# Substitutions in a nanobody against the minor capsid protein

The target is the minor capsid protein: MVEVISKPLNLEKIVTTIKQTGIPCFDMSIGRDEVYENKTFFIYIDDGELMPSLHANQYHKRFTLMFITRENSLFNELELIENLKLCRLIFDSSEVENGQLVNTEEKAIVRTYYFHQLIKIER

The starting nanobody, numbered sequentially along its chain, is: QVQLQESGGGLVQAGGSLRLSCAASGRSFRYLEFGWYRQAPGKEREFVATIDNGDDTNYADSVKGRFTISRDNAKNTVYLQMNSLKPEDTAVYYCAAKIGVGNIITYLGTNFQYWGQGTQVTVSS

Modelled complex:
């Protein structure tokens, strides 16, 4: 019999933490109006895959944060990464890609930050 | 990180059919956009088909009407149904993926973030 003994993520705390950057934060249900009204915003994906870890009683669950800017905006990424660690999100890696706002020639940058949550079990 | 594994390649006579499969792991499948690309010996890798996370599809002119891309979110698998195969379809076929923001941002260039190792399709005359 297997029981999860780690606490679940507090999405409200995570979103509040992200908003401390001063940048709006949405989930994947973001609408067209929000995209056009905000030149810079975050999107998060909480519905991530469960992955094995090096420890027999632990698993990793993916959390993904995307920073999208059409105005070359920046934020203090190391500060955010450290603050999300307090929300039990462990940073794995990031990447960047250039793009355009859909159906336009307006340029955008997408920075993707990959995190995981530790899921601890007891057998 | 996304891992992709193609299968279903092989030898087939002209006019025949094959279905390629691409199993995806490591990331939530339903947020991924997928593509199939192919590369014949001595040629550049070329676009075959794409499917976004809203099931909208796009095809190269050379395969329209013969190939169909589809996805099964329950099985974390993308398919390429290839009908009416021709010798010029002979190539290594690659599955590719990226995180889907296709309803918000169109990525510049053709770079997908994740690629499989490929599966050989050989069409004999």

All structures here are predictions, and every effect on binding is computed from the modelled interface rather than measured.

## 1. T106K

The first variant, with T106K in CDR3, scores above the starting design and becomes the reference. Both threonine and lysine make a backbone-to-backbone hydrogen bond with target Q100, and the lysine side chain finds no steady partner. The difference appears next door, where binder I105 gains packing against target L101. The benefit may therefore come indirectly, from how the loop settles.

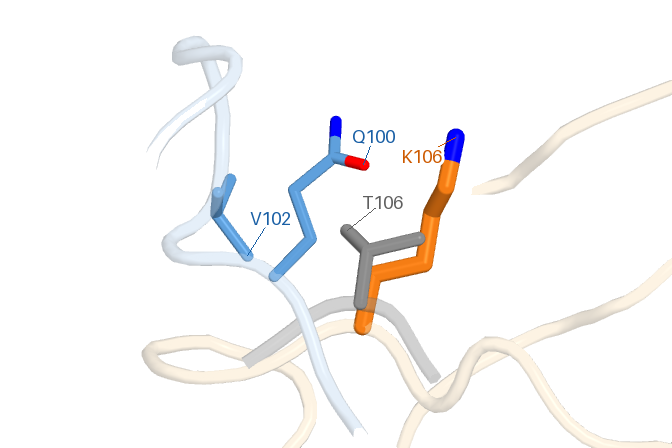
T106K beside target Q100 and V102, with the old side chain in gray, the new one in orange and target residues in blue. In every panel, a dashed line is a polar contact in that particular model; the description keeps to bonds found in a majority of the models.

## 2. N103G

With N103G in CDR3, the nanobody is predicted to bind worse, so the reference stands. The asparagine only grazes target V102, yet the glycine variant cannot be placed on the target with confidence. Losing so marginal a contact does not explain the result.

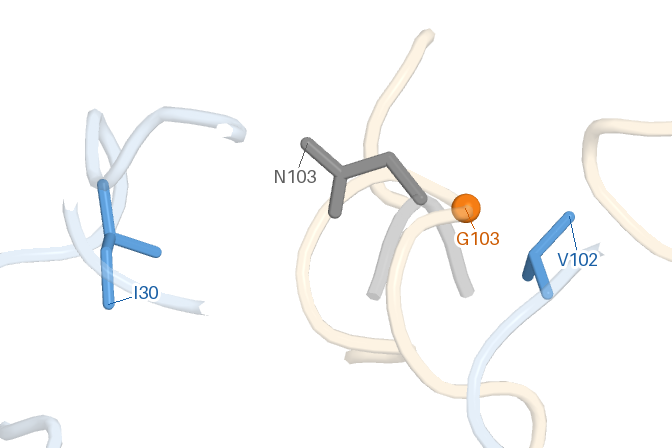
N103G near target I30 and V102.

## 3. N103L and Y107F

Pairing N103L with Y107F in CDR3 is computed to be unfavorable, and neither is kept. Leucine brushes target V102 as asparagine does, while phenylalanine preserves the tyrosine's packing against target E97 and V110. These unchanged contacts do not reveal which substitution carries the cost.

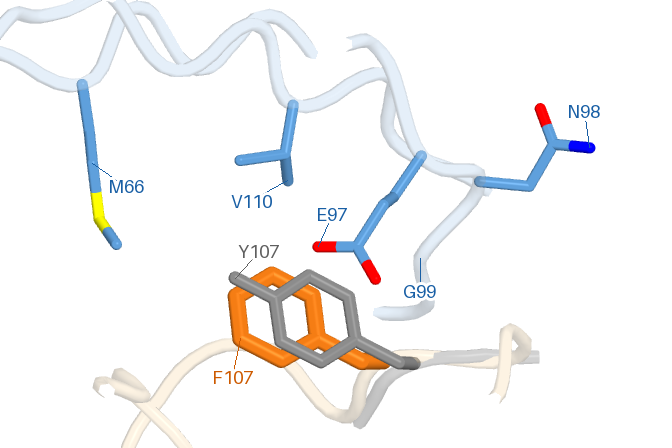
Y107F among target M66, E97, N98, G99 and V110.

## 4. K106S and Y114D

The variant carrying K106S and Y114D in CDR3 scores below the reference and is dropped. Serine retains the backbone hydrogen bond to target Q100, and binder position 114 has no steady contact as either tyrosine or aspartate. Giving up the helpful lysine is a plausible cause, although the added negative charge could also matter.

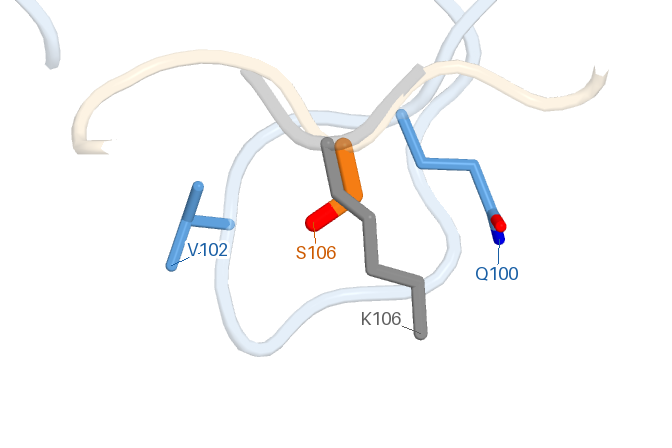
K106S beside target Q100 and V102.

## 5. D56N and Y107F

Combining D56N in CDR2 with Y107F leaves predicted binding about the same, and the reference is unchanged. Neither residue at binder position 56 engages the target consistently. F107 again lies against target E97 and V110, and binder I104 picks up a contact with target I30. The tyrosine hydroxyl thus seems dispensable, which makes N103L the likelier liability in variant 3.

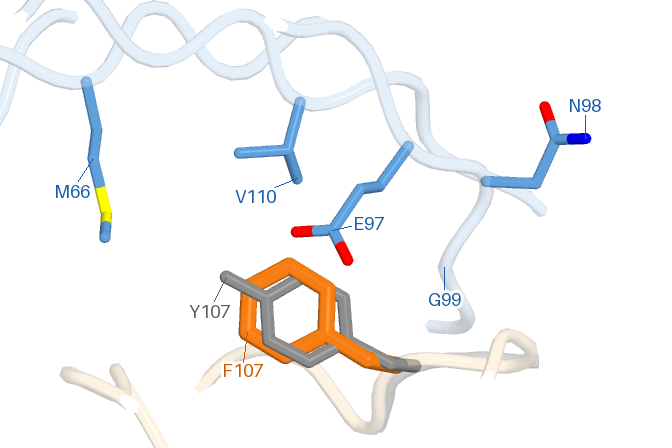
Y107F with target M66, E97, N98, G99 and V110 around it.

## 6. Y31N and Q113R

With Y31N in CDR1 and Q113R in CDR3, the variant is predicted to bind better, and both join T106K in the reference. Binder Q113 hydrogen-bonds to target Y114, whereas arginine packs against that tyrosine and forms a salt bridge with target E95. Its long, positively charged side chain suits an aromatic ring and an acid lying close together.

Meanwhile, Y31N trades packing on target M28 and I45 for glancing contact with those residues and D47, and binder R27 gains a hydrogen bond to target T64. The salt bridge is an attractive explanation, but neither substitution is tested alone.

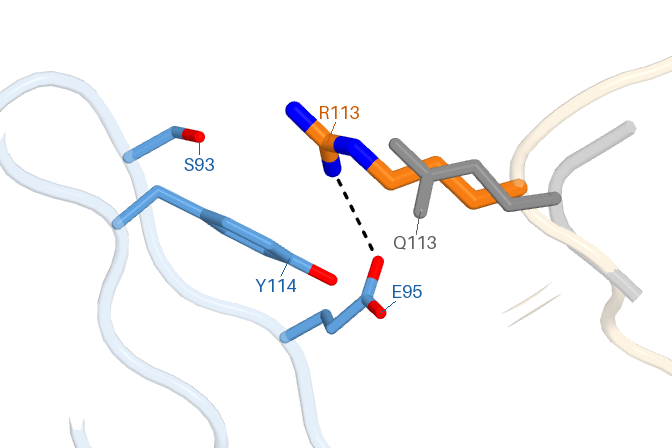
Q113R beside target S93, E95 and Y114.

## 7. G26K, N53P and G102R

Introducing G26K in CDR1, N53P in CDR2 and G102R in CDR3 is computed to be strongly unfavorable, and all are discarded. In the reference, binder G26 skims target E49, G102 skims target V102, and N53 has no lasting contact. The variant has no reliable placement. Replacing glycines and adding proline both restrict backbone geometry, so disturbed loop shapes are a possible cause.

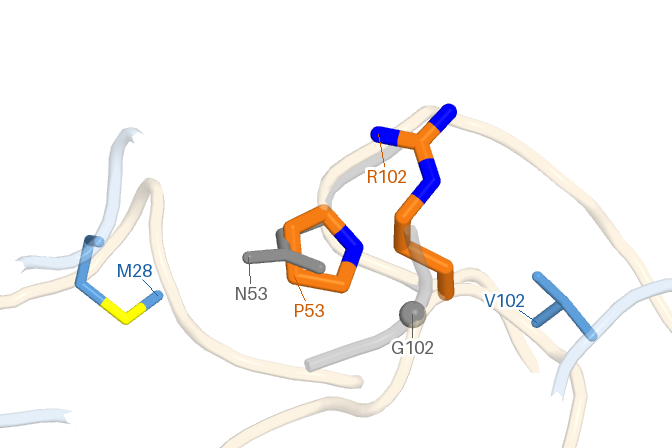
G102R and N53P with target M28 and V102, the variant laid onto the reference pose.

## 8. K98T, N103Q and R113P

The CDR3 combination K98T, N103Q and R113P scores far below the reference, which stays. It removes the charges behind the salt bridges from binder K98 to target E97 and from binder R113 to target E95, while N103 has only faint contacts with target I30 and V102 to lose. Lost charge pairing probably contributes, as may proline's rigidity, but the modelled complex is too uncertain to show the new contacts.

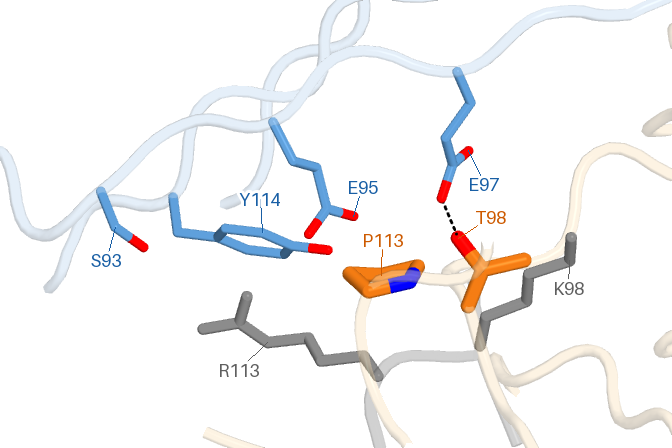
R113P and K98T near target S93, E95, E97 and Y114.

## 9. G102A, I105W and N111P

Predicted binding is worse with G102A, I105W and N111P in CDR3, so none carries forward. Binder I105 nestles among target I68, G99, Q100, L101 and V110, whereas G102 and N111 only brush target V102 and E97, respectively. Tryptophan may be too bulky for the isoleucine's site. Without a dependable pose, that cannot be separated from backbone effects of the other substitutions.

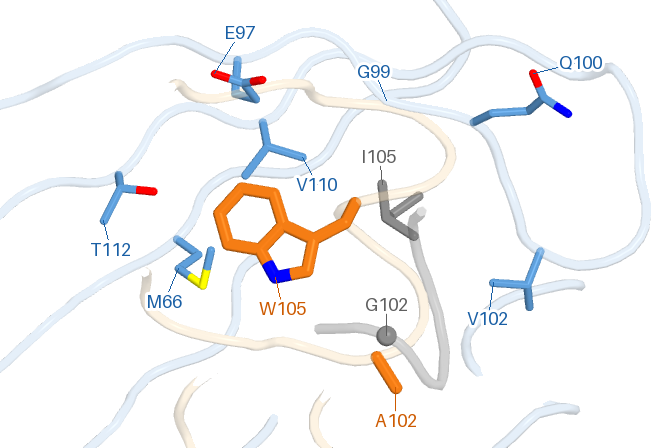
I105W and G102A laid onto the reference pose, near target residues including G99, Q100, V102 and V110.

## 10. V101F

On its own, V101F in CDR3 is computed to be unfavorable, and the reference keeps its valine. Valine rests against target M66, and phenylalanine also reaches target M28 and I43. However, binder I99 loses its packing on M66, and binder R27 loses its hydrogen bond to target T64. The rigid ring seems to win its contacts at the expense of others.

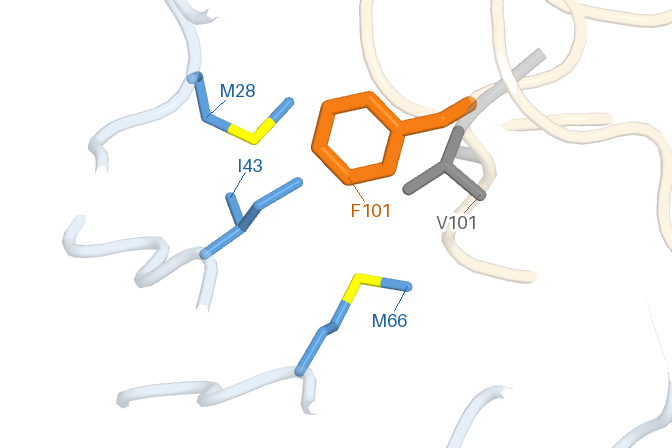
V101F beside target M28, I43 and M66.

## 11. R27K, N103W and K106T

A variant with R27K in CDR1 plus N103W and K106T in CDR3 scores below the reference and is set aside. K27 forms a salt bridge with target D47, replacing an arginine that hydrogen-bonds to target T64 but sits near the like charge of target R62. W103 spreads over target I30, G31, R32 and V35, and binder N111 gains a backbone hydrogen bond to target E97.

T106 keeps the backbone bond to target Q100, but binder I105 loses target L101 and binder I99 loses target M66. The I105 loss mirrors variant 1, suggesting that undoing T106K is part of the cost.

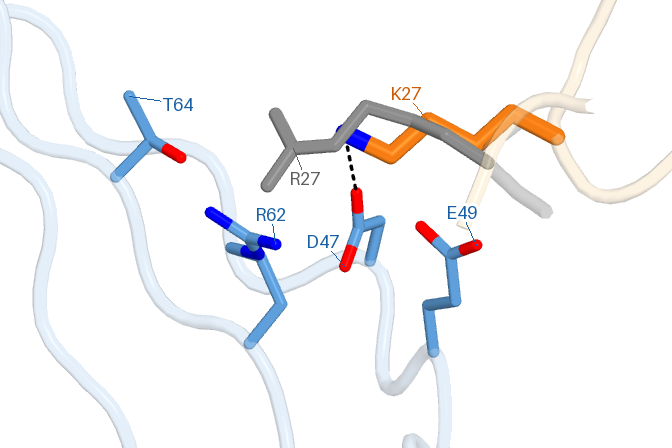
R27K among target D47, E49, R62 and T64.

## 12. R27H, K106H and N111K

Together, R27H, K106H and N111K give a nanobody predicted to bind far worse, and the reference holds. Beforehand, binder R27 hydrogen-bonds to target T64, K106 pairs with the backbone of target Q100, and N111 lightly touches target E97. A lysine near that glutamate might look promising, but no trustworthy pose emerges, so the contacts cannot identify the cause.

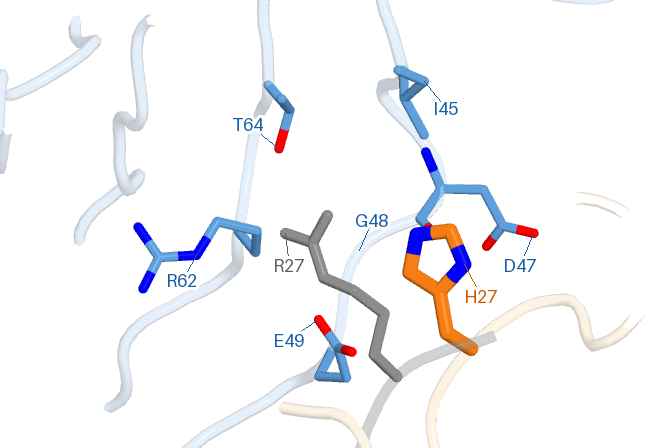
R27H near target I45, D47, G48, E49, R62 and T64.

## 13. L108Q and R113M

The CDR3 pair L108Q and R113M is computed to be unfavorable and is not retained. Glutamine keeps the backbone hydrogen bond with target N98 but loses leucine's packing along target N98, G99 and Q100. Methionine still lies against target Y114 but cannot form the salt bridge to target E95. Elsewhere, binder V101 gains target M28, while R27 loses its bond to target T64. Each substitution preserves only part of the original residue's role, so either could be responsible.

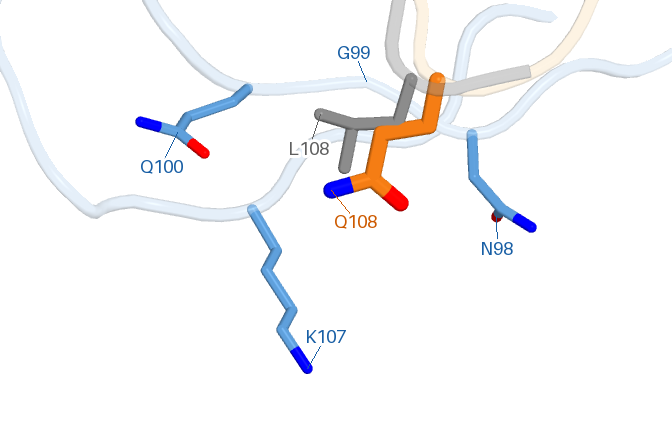
L108Q beside target N98, G99, Q100 and K107.

## 14. R30K, V101L and N103G

With R30K in CDR1 and V101L and N103G in CDR3, the variant scores far above the reference and replaces it. Binder position 30 has no steady contact before or after, and G103 grazes target V102 without the asparagine's faint touch on target I30. The clearest change is at binder position 101, where leucine keeps target M66 and adds I68 and V110.

Leucine may fit this hydrophobic patch by reaching farther than valine with less bulk than phenylalanine, though no variant isolates it. N103G is unfavorable alone in variant 2, so its cost is either outweighed here or dependent on its neighbors.

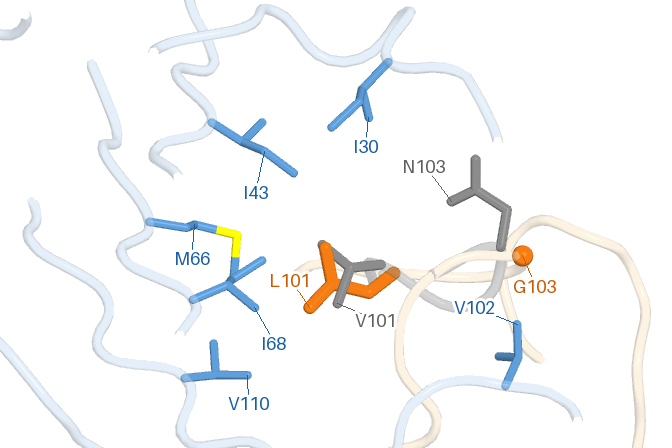
V101L and N103G with target I30, I43, M66, I68, V102 and V110.

## 15. N58D and T110N

The variant with N58D in CDR2 and T110N in CDR3 scores about level with the reference and is not adopted. Neither binder position makes a persistent target contact in either form, which is consistent with the lack of effect.

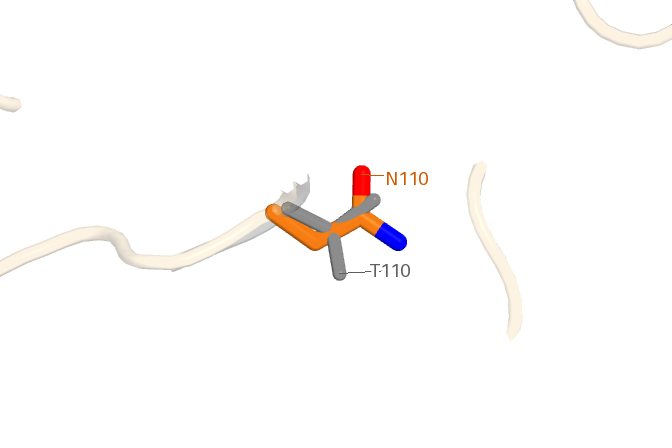
T110N, with no target residue close enough to draw.

## 16. L108P and Y114R

After L108P and Y114R in CDR3, the nanobody is predicted to bind worse, leaving the reference in place. Proline has no amide hydrogen to donate, and the backbone bond to target N98 disappears along with leucine's packing. P108 contacts target E97 instead. Binder Y114 only skims target Y114, while its arginine replacement forms a salt bridge with target E49.

The pose also shifts. Binder Q1 moves its packing from target M51 to E49, I99 trades target T64 for M28, I104 gains target R32, and K98 loses its salt bridge to target E97. The new contacts apparently fail to repay the losses.

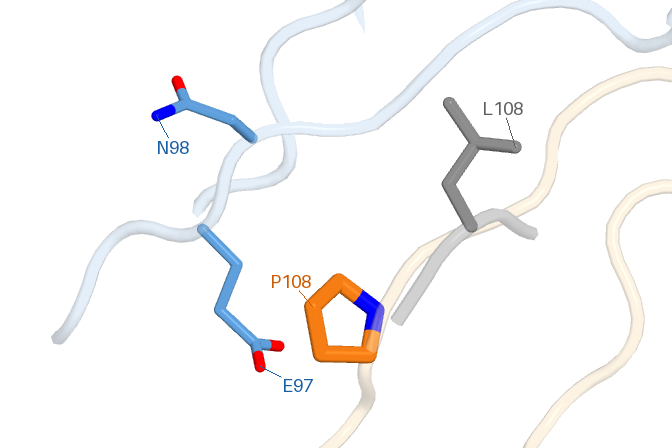
L108P near target E97 and N98, with the old binder laid onto the new pose.

## The resulting design

The best design overall is variant 14, which carries R30K, Y31N, V101L, N103G, T106K and Q113R. It is predicted to bind far better than the start, with moderate confidence in the modelled interface.

Its sequence is: QVQLQESGGGLVQAGGSLRLSCAASGRSFKNLEFGWYRQAPGKEREFVATIDNGDDTNYADSVKGRFTISRDNAKNTVYLQMNSLKPEDTAVYYCAAKIGLGGIIKYLGTNFRYWGQGTQVTVSS

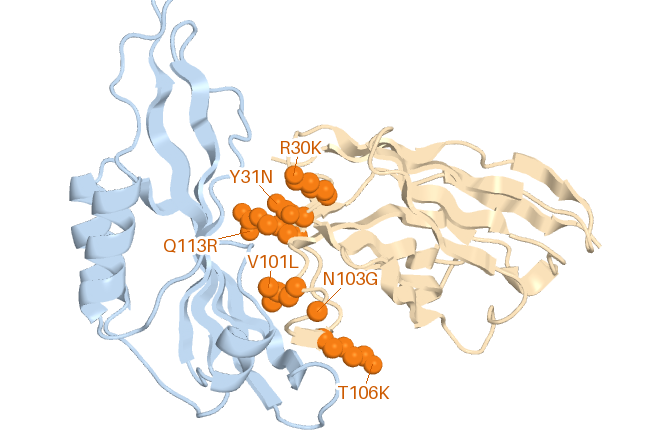
The final complex, with the target in pale blue, the binder in pale orange and side chains that differ from the start as orange spheres.

## What this target wants from a binder

The predictions favor a CDR3 that runs alongside the target backbone, with binder I104, K106 and L108 hydrogen-bonded to target V102, Q100 and N98, respectively. Lysine is preferred to threonine at 106, even though the bond uses its backbone.

Around this pairing, they favor medium-sized aliphatic side chains. Binder I99, L101 and I105 cover the largely hydrophobic surface around target M66 and I68, I104 meets target I30 and V35, and L108 lies along target N98 to Q100. Either tyrosine or phenylalanine appears acceptable at binder 107. Positive residues at binder 98 and 113 complement target E97 and E95. Outside CDR3, binder Q1 and V2 make backbone hydrogen bonds to target E49, and N31 rests on target M28.

The predictions disfavor phenylalanine at binder 101. Judging only from combined substitutions, they also caution against tryptophan at 105, glutamine at 108, prolines in CDR3 and removing the charges at 98 or 113. Added contacts look most promising when they leave the backbone pairing, neighboring packing and salt bridges intact.